The target was an acylphosphatase from Methanosarcinales, with the sequence: MDGRYYNVTVTGDVQDIGFRNFIESTANLYHVRGYVFNDPDGSVRMLCGGSVESVNELFHAIQTRAPPGISIGQFVKDEIITDIDLNIPSEFLKLGTDEIADIGRKLEGC

The starting antibody Fv, numbered sequentially along its heavy (H:) and light (L:) chains, was: VH: EVQLQQSGPELVQPGASVKISCKTSGYTSYTNLFHWVKQSHGKSLEWIGGILLSDGKTSYKQSFKDKATLTVDKSSSTAYMELNSLTSEDSAVYYCATILGLYWGQGTLVTVSA VL: DILLTQSPAILSVSPGERVSFSCRASQSVDIFLHWFQQRINGSPRLLIEYISKLASGIPSRFSGSGSGTDFTLTINSVESEDIADYYCQQFKNRLSTFGSGTKLEIK

Structure prediction before any mutation:
């Protein structure tokens, strides 16, 4: 196993296109796989997969080097420990509404 | 406080190769992406390429793909750049840096002389 | 490759003056535009990231602005310690370009 999986929730004044663009680009800089999207509850959600080093660098960058205008309330990460293949994309992607729905259908099939 | 310590100056003959090291200290698990930058005397900064410490994956500026080879030694937290087939045009100061240039090494002077 | 063109090549000003450095990209770089200072015999030092975010420890007389392809670094009251070369950089998806640089001279 060459990677770890995390479910991350970021609260605050965070639903801004620049924030998700920053997360997408930074994750790809560190070769972290996964996706980021706006949750209807006002938070930003991520599913992240990668080496411990790369994922930790991503999380540190989000909390310390986010672009102007972002105000993080809480950064909550939960490690996902599973034998099941989560079918995470080979890159890190910013998701729209249709993409989120499609991922939900795939996870329900588990 | 991450510190990047580069290897010392190199004086080499044309046609030779040189390998420059960049060792991190003041450890955090957050210093995974290294960049290399060339600066010829009196000239601007030139990005060469980058490498991830965790998996050794590289990206290069096209003009450096046949000149530079980036490697890492994860166990010693050291990044390396090898420059091959040296000419006088390769004489420069070479820097290593962390992600987005937050931390920089002190530079390594490479001089290629006849 | 994205080209970053800085102008002018040299700025010569008196202490206390306001100065602006221009950086133009050959195509949009979104938010991924950063500024560096390099004093003589020194390593580059991060000043501004993501267009306008002042890096830790950088004096508030420095600021950044712009969008799309046109970006500006401003020093609102130049001090003698600001004698340096200034570079813009774009950095997205493991590929990066530096600008041509602008030298700041103080009379």
């Amino acid at each position: 196993m060459d990677g770890r999986y995390y479910n991350v929730t970021v609260t605050g004044d965070v639903q801004d296109i620049g924030f998700r663009n920053f997360i997408e680009s930074t994750a790809n800089l560190y070769h972290v796989r996964g996706y980021v999207f706006n949750d209807p509850d006002g938070s930003v959600r991520m599913l992240c997969g990668g080496s411990v080093e790369s994922v930790n660098e991503l999380f540190h960058a989000i909390q310390t080097r986010a672009p102007p205008g972002i105000s993080i309330g809480q950064f909550v990460k939960d490690e996902i420990i599973t034998d099941i293949d989560l079918n995470i994309p080979s890159e890190f992607l910013k998701l729209g509404t249709d993409e989120i729905a499609d991922i939900g259908r795939k996870l329900e099939g588990c | 406080e991450v510190q990047l310590q580069q290897s010392g100056p190199e004086l080499v003959q044309p046609g030779a190769s040189v390998k420059i090291s960049c060792k991190t200290s003041g450890y955090t698990s957050y210093t995974n992406l290294f960049h290399w930058v060339k600066q010829s005397h009196g000239k601007s900064l030139e990005w060469i390429g980058g490498i991830l410490l965790s998996d050794g994956k590289t990206s290069y500026k096209q003009s450096f793909k046949d000149k530079a080879t980036l490697t890492v030694d994860k166990s010693s937290s050291t990044a390396y750049m090898e420059l091959n087939s040296l000419t006088s045009e390769d004489s420069a100061v070479y820097y290593c840096a962390t992600i987005l240039g937050l931390y920089w090494g002190q530079g390594t002077l490479v001089t290629v002389s006849a | 490759d994205i080209l970053l063109t800085q102008s002018p090549a040299i700025l010569s000003v008196s202490p206390g003056e306001r100065v602006s450095f221009s950086c133009r990209a050959s195509q949009s770089v979104d938010i991924f535009l950063h500024w560096f200072q390099q004093r003589i015999n020194g390593s580059p030092r991060l000043l501004i990231e993501y267009i306008s975010k002042l890096a830790s420890g950088i004096p508030s007389r420095f600021s950044g602005s712009g969008s799309g392809t046109d970006f500006t670094l401003t020093i609102n009251s130049v001090e003698s310690e600001d004698i340096a070369d200034y570079y813009c950089q774009q950095f997205k998806n493991r590929l990066s370009t530096f600008g041509s640089g602008t030298k700041l001279e103080i009379k």

All structures and binding effects described here were computed, not measured.

The first trial made L:Lys92Arg in CDR-L3, where the lysine had no steady contact with the target. Given this mutation, the model expected improved binding, and it became the reference. The arginine only grazed the target's Asn21, Glu24 and Ser25, while H:Asn32 lost its hydrogen bond to the target's Ser54. A broader positive group near Glu24 may have helped, but such faint contacts hardly explained the gain.

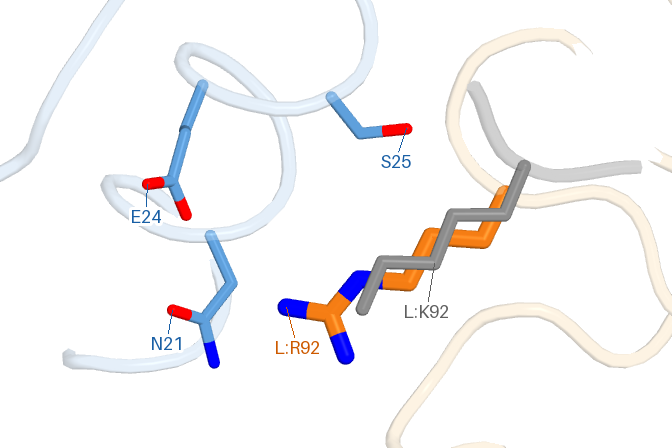
L:Lys92Arg, with the old side chain in gray, the new one in orange and the target's Asn21, Glu24 and Ser25 in blue. Here and below, any dashes link polar atoms that lie close in one sampled model; some don't hold up in repeat predictions, and the text doesn't count them.

Next came L:Ser52Phe in CDR-L2, where the serine brushed the target's Pro68. With this mutation, binding would probably be severely compromised. No reliable bound arrangement emerged, perhaps because the position had no room for a larger side chain.

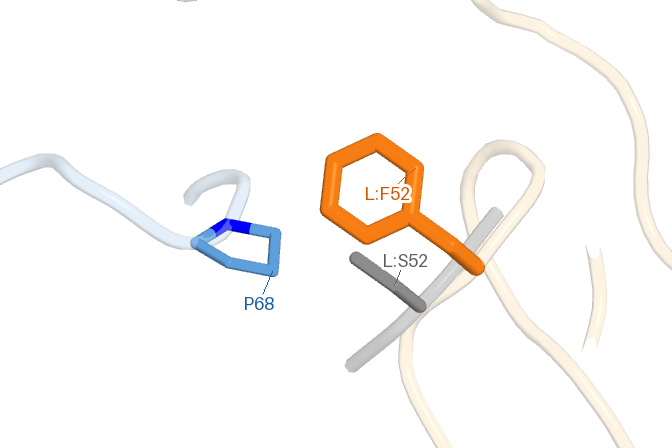
L:Ser52Phe beside the target's Pro68.

H:Leu52Phe changed a CDR-H2 leucine that rested against the target's Tyr30 and His31. Introducing it sharply lowered the predicted affinity. The model could not place the antibody with confidence. Both side chains are hydrophobic, so shape was the likelier problem: a rigid ring may not fit where a branched leucine did.

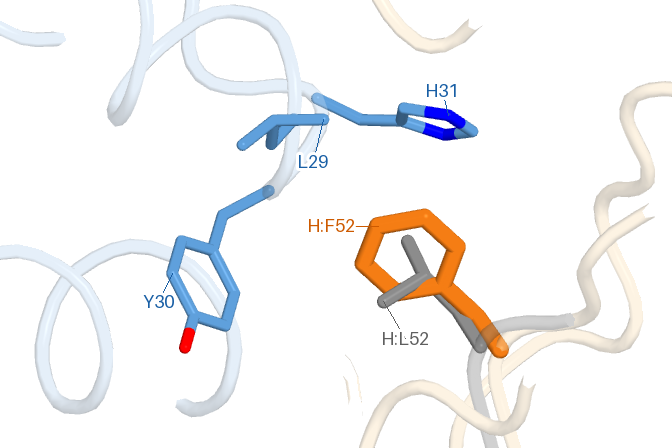
L-to-F mutation H:Leu52Phe near the target's Leu29, Tyr30 and His31.

In the same loop, H:Ser54Asp replaced a serine in light contact with the target's Glu53 and Ser54. Computed affinity afterwards stood far below that of the reference. The complex was too uncertain to inspect, but a carboxylate beside Glu53 would plausibly have been repelled where a small, neutral serine was tolerated.

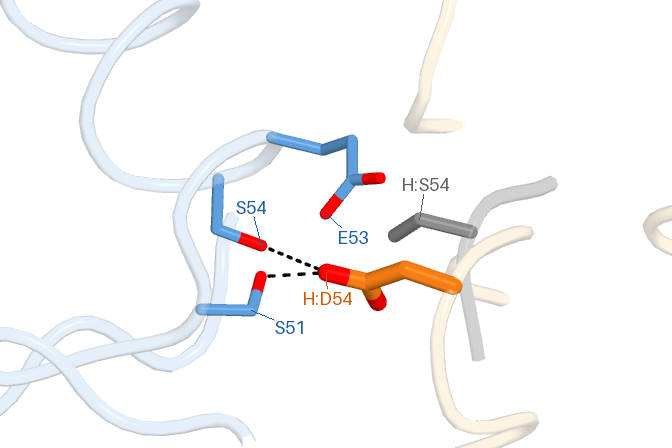
H:Ser54Asp near the target's Ser51, Glu53 and Ser54.

L:Lys53Arg altered a CDR-L2 lysine that hydrogen-bonded to the backbone of the target's Thr64 and Ala66 and leaned on Pro68. Given this mutation, the model expected greatly diminished binding. It found no convincing pose. Although the charge was preserved, arginine's wide, flat tip may have been unable to meet the backbone as lysine's compact amine did.

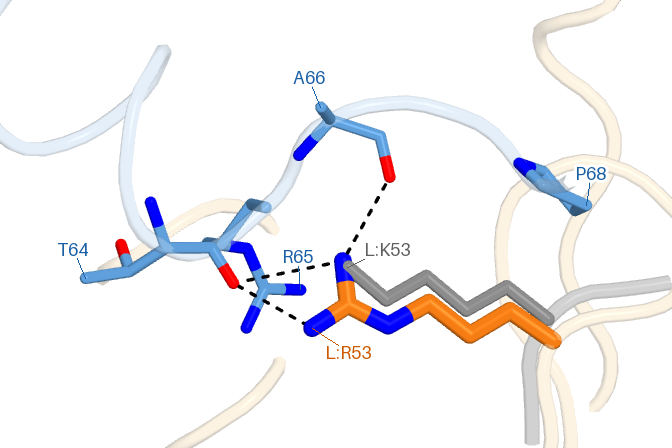
L:Lys53Arg with the target's Thr64, Arg65, Ala66 and Pro68.

The next trial was L:Asn93Asp, at a CDR-L3 residue joined to the target's Ser25 by a backbone hydrogen bond. With aspartate there, binding would probably be much weaker. Again no dependable complex formed. Aspartate has nearly the shape of asparagine, which suggested that the cost lay in losing the amide donor or adding negative charge near the target's Glu24.

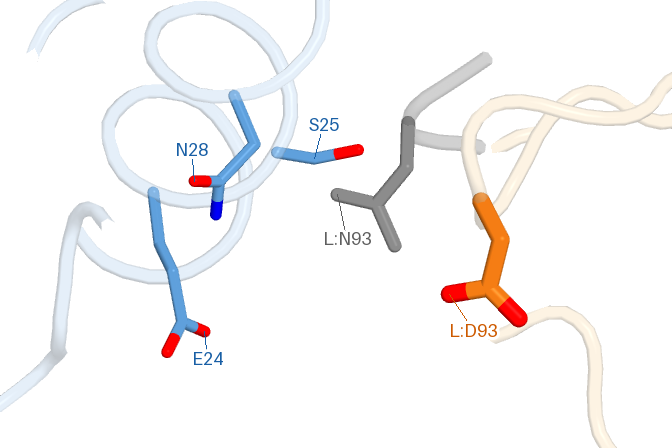
L:Asn93Asp near the target's Glu24, Ser25 and Asn28.

H:Tyr30Phe removed the hydroxyl from a CDR-H1 tyrosine lying against the target's His60. Introducing it greatly raised the predicted affinity, and this design became the reference. The ring stayed on His60, and H:Phe30, H:Thr31 and H:Asn32 all gained backbone hydrogen bonds to the target's Glu57. H:Asn32 also recovered its bond to the target's Ser54. Without the hydroxyl, the loop apparently settled more snugly against this helix.

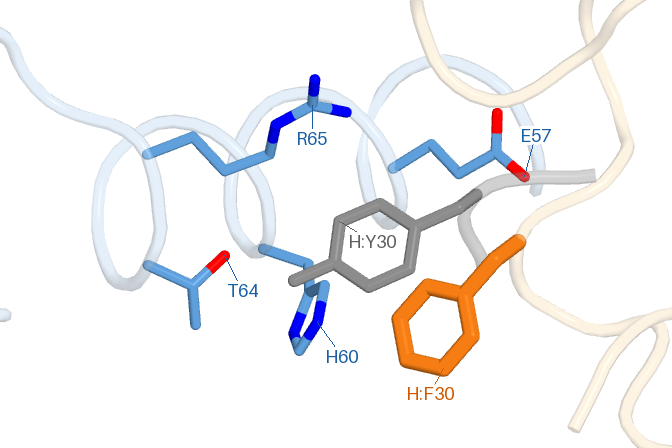
H:Tyr30Phe with the target's Glu57, His60, Thr64 and Arg65.

L:Phe32Tyr added a hydroxyl to a CDR-L1 ring packed against the target's Asn21, Phe22 and Ser25. Predicted affinity after this mutation stood far below that of the reference. No trustworthy pose remained. The hydroxyl may have crowded the helix or been buried without a hydrogen-bonding partner.

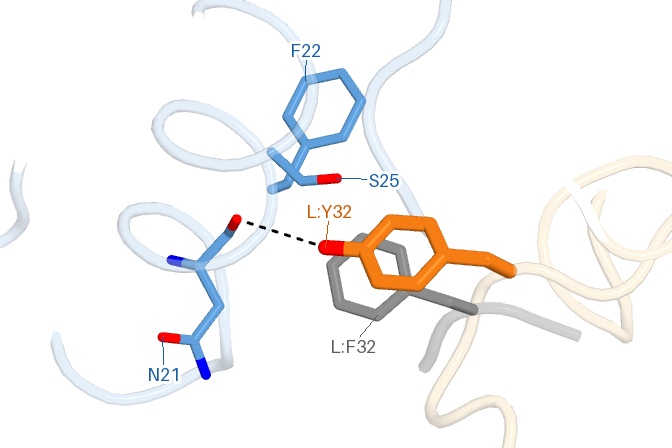
L:Phe32Tyr against the target's Asn21, Phe22 and Ser25.

In CDR-H3, H:Ile99Asp changed a residue that made a backbone hydrogen bond with the target's Arg65. Given this mutation, the model expected diminished binding. The bond survived, but the aspartate lay close to the target's Glu57. Elsewhere, H:Asp55 gained a hydrogen bond to the target's His31, and H:Ser54 lost its packing on Glu53. Repulsion from Glu57 probably outweighed any attraction to Arg65.

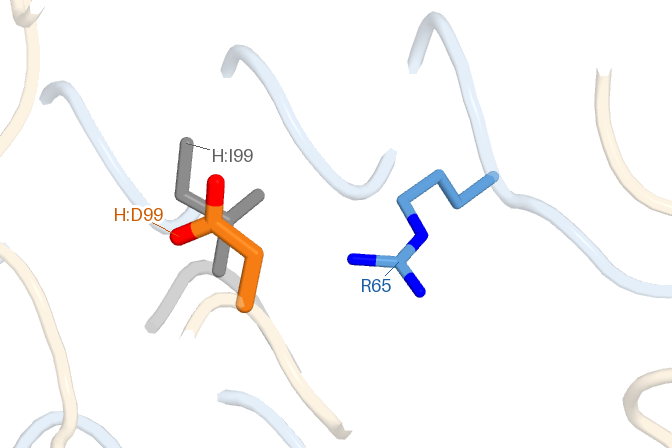
H:Ile99Asp beside the target's Arg65.

L:Tyr50Trp enlarged a CDR-L2 ring that sat against the target's Phe22 and Pro67. With tryptophan there, binding would probably be badly compromised. The model settled on no credible complex, suggesting that the indole was too bulky for the space the tyrosine occupied.

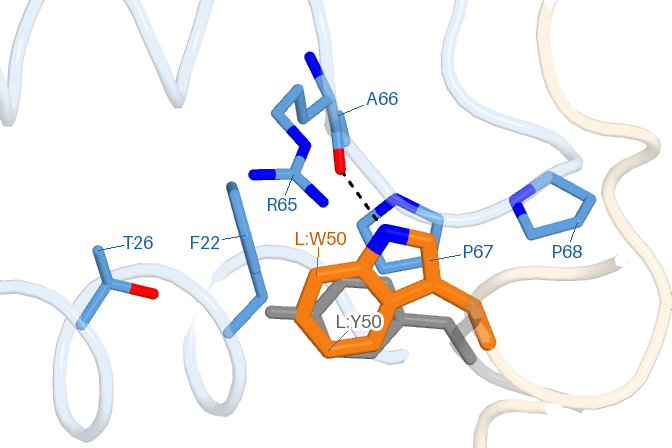
L:Tyr50Trp with the target's Phe22, Thr26, Arg65, Ala66, Pro67 and Pro68.

H:Ser54Pro returned to the CDR-H2 serine, which in the reference now packed on the target's Glu53. Introducing proline lowered the predicted affinity by a wide margin. The Glu53 contact persisted, but H:Asn32 lost its hydrogen bond to the target's Ser54 and its backbone bond to Glu57. Proline's rigidity may have disturbed the neighboring CDR-H1. Taken with the aspartate result, this suggested that the site preferred a small, neutral and flexible residue.

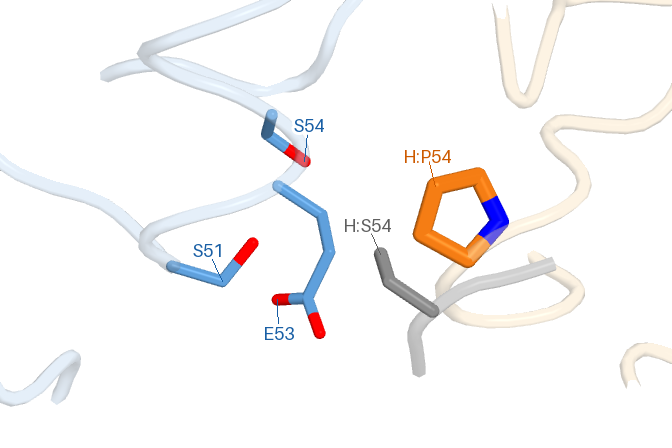
H:Ser54Pro near the target's Ser51, Glu53 and Ser54.

L:Ser52Thr added a methyl group to the serine that skimmed the target's Pro68. Modelled affinity afterwards stood far below that of the reference. The threonine still only skimmed Pro68, and L:Arg92 gained a salt bridge to the target's Glu24. However, H:Thr31 and H:Asn32 lost their backbone bonds to Glu57, and L:Arg94 came off the target's Asn28. As with phenylalanine, extra bulk may have shifted the antibody, though the local contacts did not explain so large a drop.

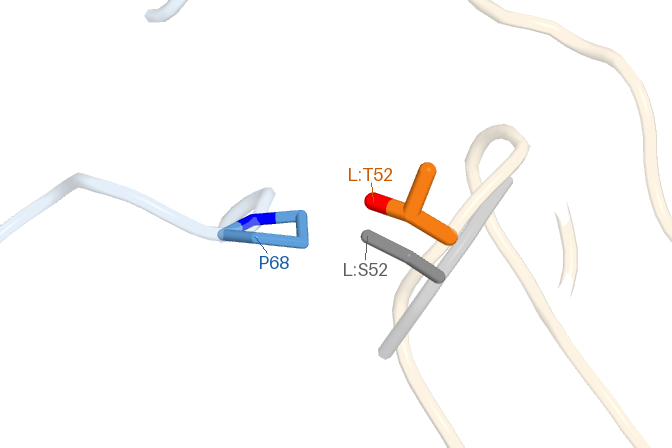
L:Ser52Thr beside the target's Pro68.

H:Phe30Ser removed the CDR-H1 ring from a residue that packed on the target's His60 and made a backbone hydrogen bond with Glu57. Given this mutation, the model expected much poorer binding. The serine lost both interactions and merely grazed Glu57. H:Ser54 also parted from the target's Glu53, and L:Arg94 from Asn28. With phenylalanine ahead of both tyrosine and serine, the position seemed to need a ring without a polar tip.

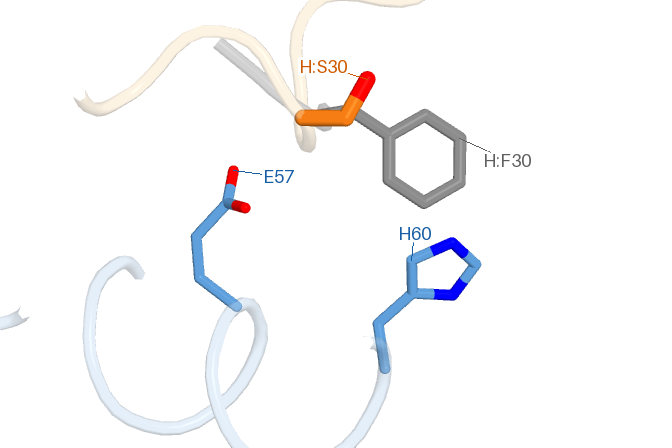
H:Phe30Ser near the target's Glu57 and His60.

H:Ile99Gly removed the side chain from the CDR-H3 residue that shared a backbone hydrogen bond with the target's Arg65. With glycine there, binding would probably be improved, and this design became the reference. The bond held, and the adjacent H:Leu100 gained packing on the target's Tyr30. Glycine may have freed the loop to fit more closely than isoleucine allowed, without the repulsion that aspartate brought.

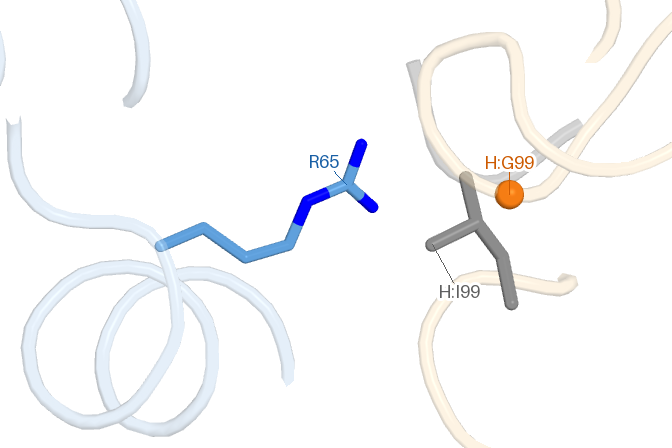
H:Ile99Gly beside the target's Arg65.

H:Ser29Leu replaced a CDR-H1 serine that both hydrogen-bonded to and packed on the target's His60. Introducing it kept the predicted affinity about the same, and the reference was retained. Leucine preserved the packing but gave up the hydrogen bond, while L:Lys53 gained a bond to the backbone of the target's Thr64. These changes may have roughly cancelled out.

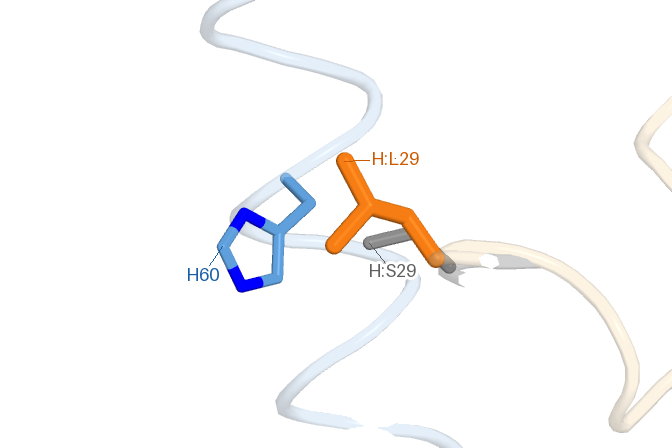
H:Ser29Leu beside the target's His60.

The best design carried L:Lys92Arg, H:Tyr30Phe and H:Ile99Gly. It had a confidently modelled interface and was predicted to bind far better than the starting antibody.

Its sequence was: VH: EVQLQQSGPELVQPGASVKISCKTSGYTSFTNLFHWVKQSHGKSLEWIGGILLSDGKTSYKQSFKDKATLTVDKSSSTAYMELNSLTSEDSAVYYCATGLGLYWGQGTLVTVSA VL: DILLTQSPAILSVSPGERVSFSCRASQSVDIFLHWFQQRINGSPRLLIEYISKLASGIPSRFSGSGSGTDFTLTINSVESEDIADYYCQQFRNRLSTFGSGTKLEIK

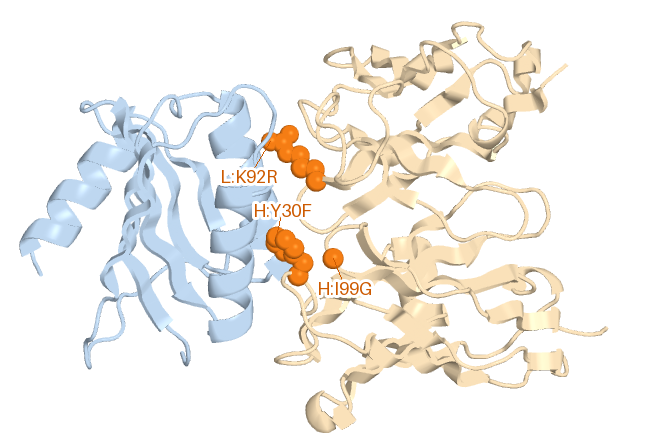
The whole final complex, with the target in pale blue, the binder in pale orange and the side chains that differ from the start as orange spheres.

On the heavy chain, the predictions favored a plain aromatic ring at H:30, set against the target's His60, Ala61 and Arg65, with H:Thr31 and H:Asn32 placed for backbone hydrogen bonds to Glu57. They favored leucine at H:52 against the target's Tyr30 and His31, and serine at H:54 beside Glu53, which also formed a salt bridge with H:Lys74. Glycine suited H:99, leaving H:Leu100 to pack on the target's Tyr30 and Arg65. Either serine or leucine served at H:29.

On the light chain, they favored keeping L:Phe32 and L:Tyr50 against the target's Phe22, the small L:Ser52 by Pro68, and L:Lys53 at the backbone of Ala66. The neutral L:Asn93 hydrogen-bonded to the target's Ser25 and Asn28, while L:Glu49 and L:Arg94 formed salt bridges with its Arg65 and Glu91, respectively. Arginine was preferred to lysine at L:92, although it ended up near the like-charged Lys94 of the target and its advantage remained unexplained.

Overall, the predictions argued against new negative charge near the target's Glu24, Glu53 or Glu57, against proline at H:54, and against losing the ring at H:30. They also disfavored enlarging closely fitted side chains, even by a single hydroxyl or methyl group.